# Nanobody replacements at an interface with ParE

## The starting design

The target is the bacterial plasmid stabilization protein ParE, and the binder is a nanobody. All structures and binding effects described here are computed rather than measured, and may be mistaken.

Target sequence: MTDYVLTSAAEADLRGTILYTRLQWGDEQLRRYIDTLEHALVDVARGLGTCRPMESIAPDLRMVRCEHHFVFCLPRPDAPALIIANFP

Starting design: QVQLQESGGGLVQAGGSLRLSCAASGNSSSSHIEGWYRQAPGKEREFVASIFSFGFTFYADSVKGRFTISRDNAKNTVYLQMNSLKPEDTAVYYCAVIEFYDYDSDDDDYYWGQGTQVTVSS

Residues are numbered sequentially along each chain, not by an antibody scheme. The binder's Ile33 in CDR1, Phe52 in CDR2 and Phe100 in CDR3 cover a hydrophobic patch around target Phe72 and Phe87. Its framework residues Tyr37 and Phe47 lie along the target loop from Ser56 to Pro59, while acidic CDR3 reaches target Arg52 and Arg65. Each step changes the binder and is compared with the best design so far.

## CDR2 and the target's Ser56 loop

Step 1 combines Ser50→Phe and Phe54→Arg. Ser50 touches target Ile57 and hydrogen-bonds to its backbone, and Phe54 rests on target Ala9. The design is predicted to bind worse and has no reliable pose. A phenyl ring may not fit the serine's space, but the two effects cannot be separated.

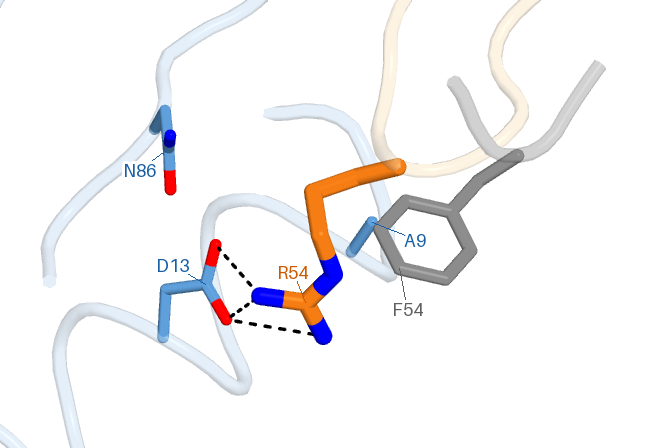
Phe54→Arg near target Ala9, Asp13 and Asn86, with the old side chain gray, the new one orange and target residues blue. Throughout, dashed lines are the polar contacts of just the one model drawn; the description keeps to bonds found in a majority of the models.

Step 2, Tyr110→Asn, replaces a CDR3 residue that hydrogen-bonds to target Ser56. The modelled interface deteriorates, leaving the binder's placement uncertain. A short polar side chain may be poorly suited to this spot near target Ile57.

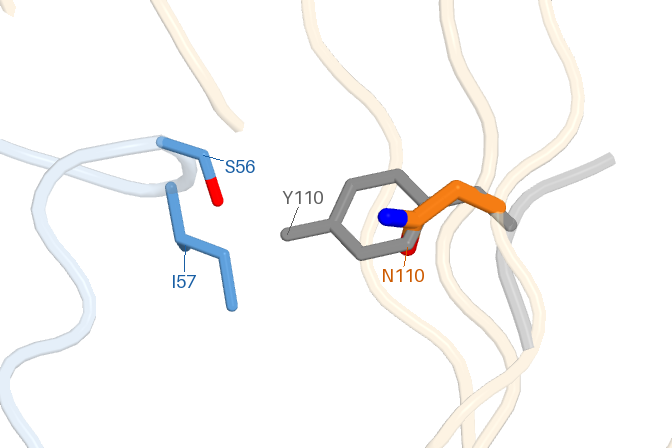
Tyr110→Asn beside target Ser56 and Ile57.

In step 3, Phe56→Lys removes a ring lying against target Thr7, Leu82 and Ile84. Predicted binding is about the same. The lysine finds no lasting partner and binder Phe52 loses target Ala85, which suggests that these contacts contribute little.

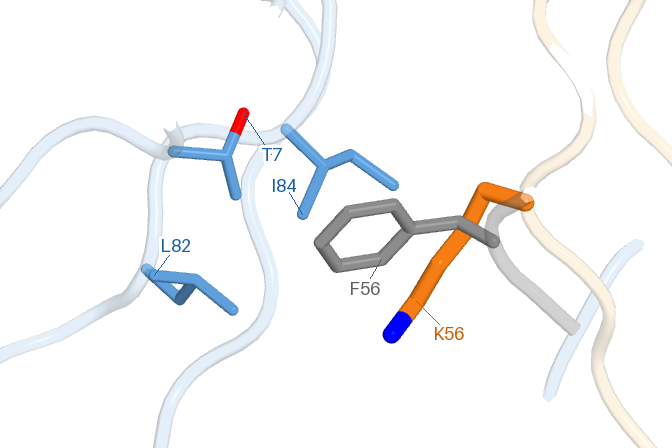
Phe56→Lys with target Thr7, Leu82 and Ile84.

Step 4 returns to the tyrosine bonded to target Ser56, with Tyr110→Asp. Binding is predicted to be worse, and no dependable pose emerges. Aspartate is short and polar like asparagine, so it may share the same drawback.

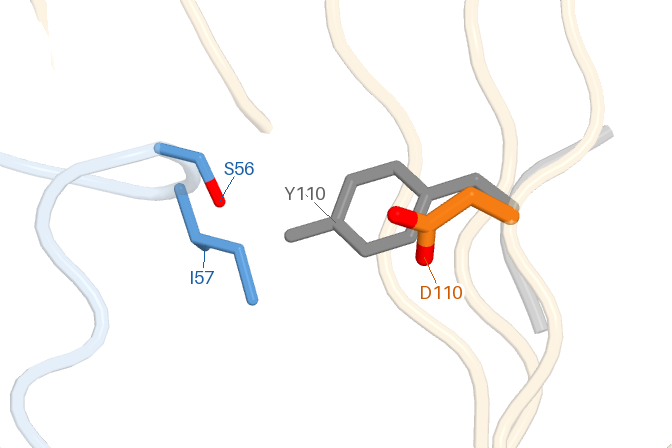
Tyr110→Asp beside target Ser56 and Ile57.

Step 5 pairs Phe54→Leu, at the contact with target Ala9, with Tyr110→Asp, at the bond to target Ser56. The modelled interface deteriorates and cannot be placed with confidence. The aspartate does this alone, so the leucine's effect is unknown.

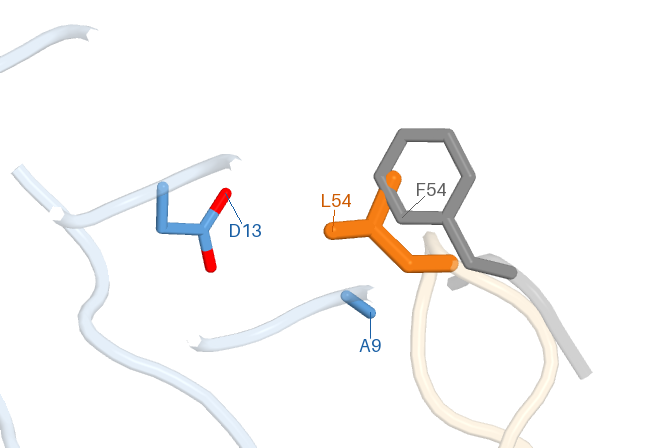
Phe54→Leu near target Ala9 and Asp13.

Step 6 makes Ile98→Asn and Tyr110→Ala, whose original side chains touch target Ile57 and Ser56 respectively. The modelled interface holds level. Asn98 still meets target Ile57, Ala110 has no steady contact, and binder Asp106 loses its bond to target Arg52. The tyrosine's hydrogen bond appears dispensable in this pairing, so the earlier losses may owe more to the polar groups introduced.

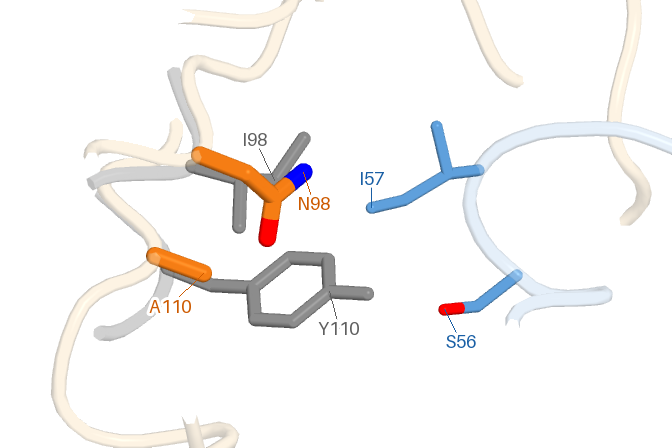
Ile98→Asn and Tyr110→Ala by target Ser56 and Ile57.

In step 7, Ser50→Phe accompanies Asp106→Asn. The serine bonds to the backbone of target Ile57, and the aspartate's backbone bonds to target Arg52. The pair is predicted to bind worse, without a settled pose. Both Phe50 designs behave this way, pointing to crowding, although neither isolates it.

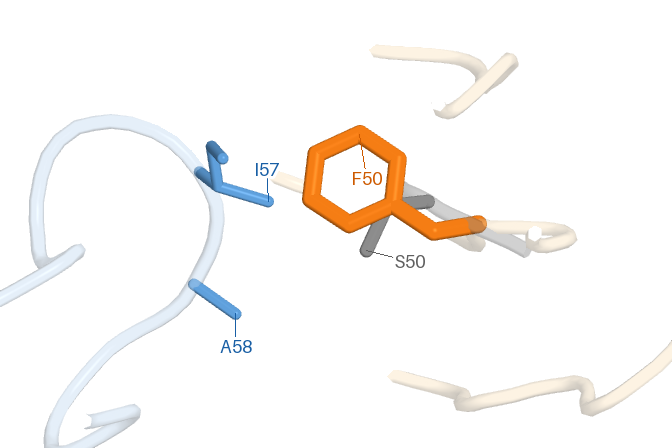
Ser50→Phe next to target Ile57 and Ala58.

## The hydrophobic face and its margins

Step 8 introduces Phe58→Ser and Ser105→Gly. Phe58 covers target Ala58, Leu74 and Ile84, whereas Ser105 only grazes target Arg65. Predicted binding hardly moves. Ser58 keeps only target Ala58, Gly105 has no steady contact, and binder Phe56 and Asp106 lose target Thr7 and Arg52 respectively. The contacts do not explain why these losses cost so little.

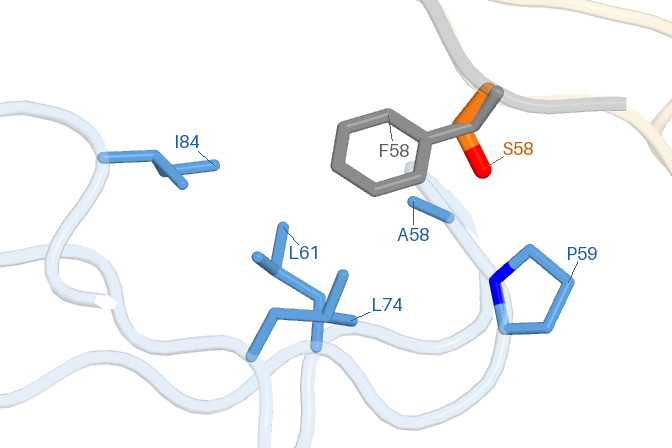
Phe58→Ser among target Ala58, Pro59, Leu61, Leu74 and Ile84.

Step 9 tests Phe52→Met with Tyr103→Pro. Phe52 sits against target Phe72, Ile84, Ala85 and Phe87, while Tyr103 brushes target Arg65. The modelled interface deteriorates, and the pose becomes uncertain. Methionine may fill the aromatic patch less well, or proline may distort CDR3.

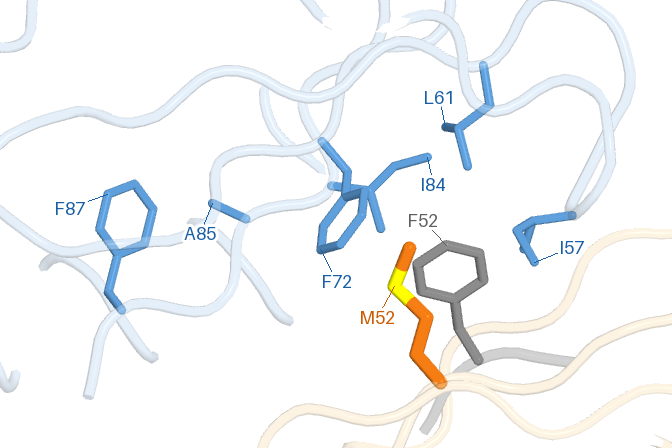
Phe52→Met facing target Ile57, Leu61, Phe72, Ile84, Ala85 and Phe87.

Step 10 applies Phe54→Asn, where the ring touches target Ala9, and Asp106→Pro, where the backbone bonds to target Arg52. The design is predicted to bind better, and both replacements are carried forward. Asn54 lies against target Ala9 and Asp13, hydrogen-bonding to Asp13 and the backbone of target Ile84. Pro106 only skims target Arg52 and Arg65. The amide's new bonds are the likelier cause, though proline may also help by stiffening the loop.

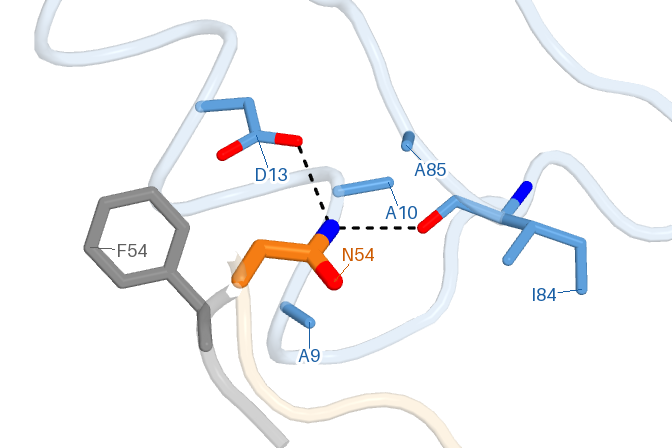
Phe54→Asn near target Ala9, Ala10, Asp13, Ile84 and Ala85, with the old binder laid onto the new pose.

Step 11 makes Ser50→Gly and Pro106→Gly, replacing the serine bonded to target Ile57 and the proline lightly touching the target arginines. The modelled interface is neither better nor worse. Gly50 has no steady contact, and Gly106 grazes target Arg52. Among several shifts, binder Tyr37 moves its backbone bond from target Ser56 to Ile57, perhaps compensating for the serine. Neither original side chain seems essential.

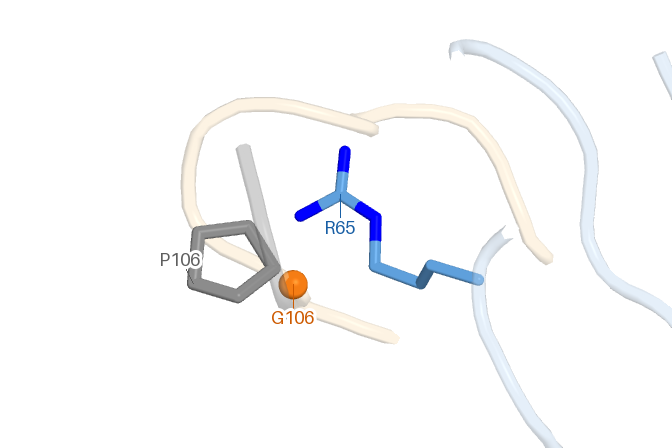
Pro106→Gly near target Arg65.

In step 12, Phe58→Tyr adds a hydroxyl to a ring now touching target Ala58, Leu61 and Ile84. The modelled interface improves greatly, and this becomes the best design so far. Tyr58 rests on target Ala58 and Leu74 and hydrogen-bonds to the backbone of target Pro59. Binder Phe52 gains target Leu61, binder Phe56 gains target Leu74, and Tyr37 takes over from Ser50 in bonding to target Ile57. Since serine at position 58 made little difference, the benefit probably comes from a ring holding a hydroxyl within reach of the loop backbone.

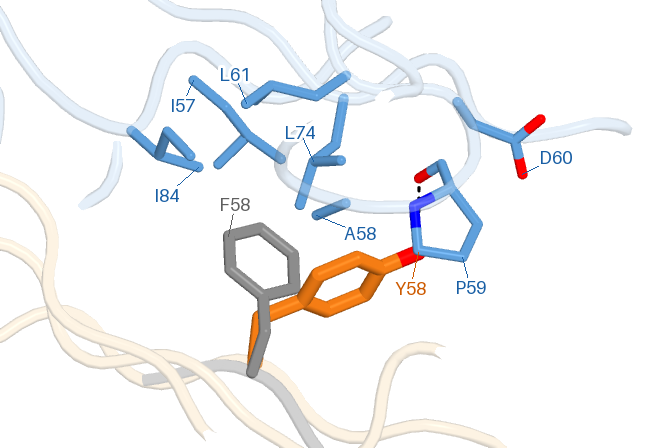
Phe58→Tyr with target Ile57, Ala58, Pro59, Asp60, Leu61, Leu74 and Ile84.

Step 13, Ile33→Val, shortens a side chain that meets target Ile57, Phe72 and Phe87. Worse binding is predicted. Valine keeps target Ile57 and Phe87 but misses Phe72, and some CDR3 contacts rearrange. The missing carbon probably leaves a gap in the hydrophobic center.

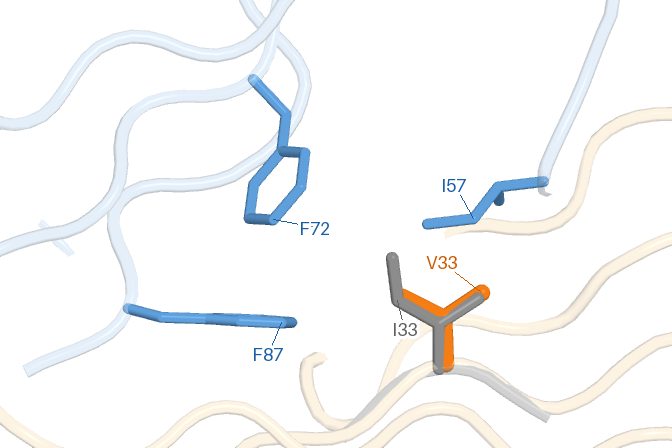
Ile33→Val against target Ile57, Phe72 and Phe87.

Step 14 combines Ile33→Val, at that same patch, with Pro106→Asp, replacing a proline that by now lies on target Met54 and Met63. Again the modelled interface deteriorates. Val33 misses target Phe72, and Asp106 makes only glancing contact with target Arg52 and Arg65. Binder Tyr58 loses its bond to target Pro59, and binder Asp107 its salt bridge to target Arg52. Valine alone is unfavorable, so the aspartate's share is unclear.

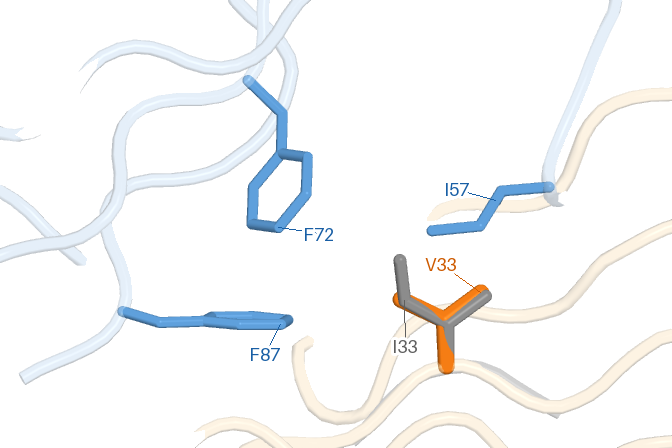
Ile33→Val with target Ile57, Phe72 and Phe87.

## CDR3 at target Arg65 and His68

Step 15 makes Asp102→Ser and Asp104→Glu. Asp102 touches target His68 and bonds through its backbone to target Arg65, while Asp104 grazes target Arg65 and Phe70. Predicted binding stays roughly level. Ser102 keeps the backbone bond but loses target His68, and Glu104 adds its own backbone bond to target Arg65. Such bonds need no particular side chain, which may explain the tolerance.

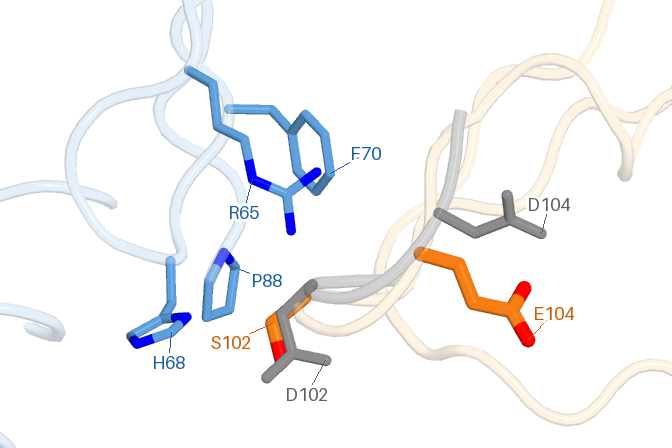
Asp102→Ser and Asp104→Glu near target Arg65, His68, Phe70 and Pro88.

In step 16, Asp102→Glu lengthens the acid beside target Arg65 and His68. The modelled interface fares much as before. Glu102 keeps both contacts and adds a hydrogen bond to target His68, possibly too exposed to water to bring a net gain.

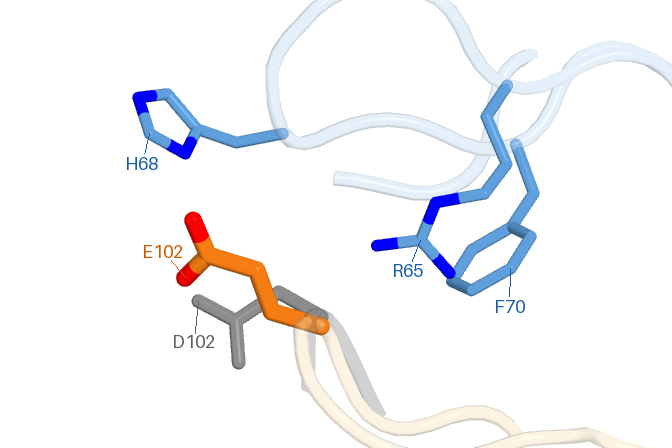
Asp102→Glu with target Arg65, His68 and Phe70.

Step 17 pairs Asp102→Tyr, again at target Arg65 and His68, with Asp108→Gly, at a residue that no longer has a steady target contact. This design is predicted to bind better, and both replacements are kept. Tyr102 retains the backbone bond, lies against target Arg65, His68, His69 and Phe70, and hydrogen-bonds to the His68 backbone. Binder Ser31 gains a bond to the backbone of target Pro88. The ring's broad contact probably supplies what serine and glutamate do not, although Gly108, still without a partner, could help by changing the loop's flexibility or charge.

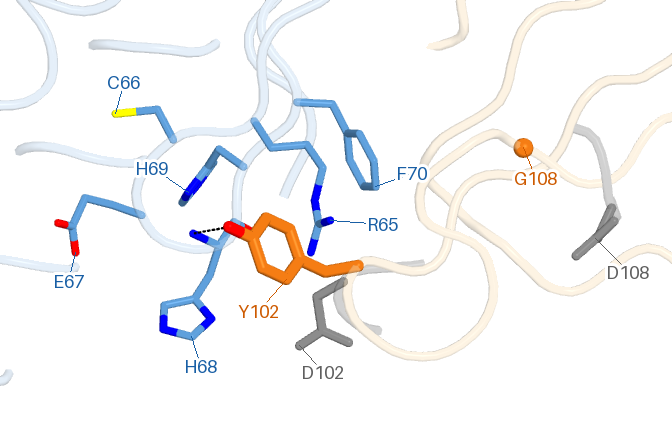
Asp102→Tyr and Asp108→Gly, with target Arg65, Cys66, Glu67, His68, His69 and Phe70.

## What the target wants from a binder

The best design overall carries Phe54→Asn, Phe58→Tyr, Asp102→Tyr, Asp106→Pro and Asp108→Gly. It is predicted to bind far better than the start, with a confidently modelled interface.

Final design: QVQLQESGGGLVQAGGSLRLSCAASGNSSSSHIEGWYRQAPGKEREFVASIFSNGFTYYADSVKGRFTISRDNAKNTVYLQMNSLKPEDTAVYYCAVIEFYYYDSPDGDYYWGQGTQVTVSS

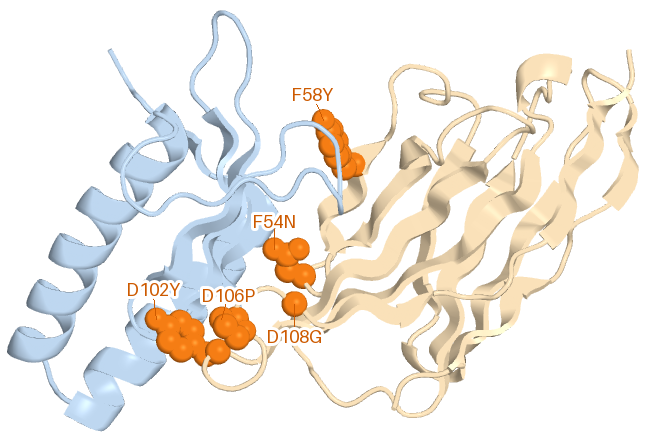
The final complex, with the target pale blue, the binder pale orange and side chains that differ from the start as orange spheres.

The predictions favor a well-filled hydrophobic center, with binder Ile33, Phe52 and Phe100 around target Phe72. Isoleucine is preferred to valine at position 33, while the case for the two phenylalanines rests mainly on their contacts.

Around that center, the predictions favor side chains that both fit against the target and hydrogen-bond to its backbone. The clearest is binder Tyr58, reaching target Pro59. Binder Asn54, at target Asp13 and Ile84, and Tyr102, at target His68, follow the same pattern, though each arrived with a second replacement.

Binder positions 56, 98, 104 and 105 appear tolerant of the replacements tried. The predictions argue against asparagine or aspartate at position 110 and, less certainly, against a bulky ring at position 50 or the combination of Met52 and Pro103.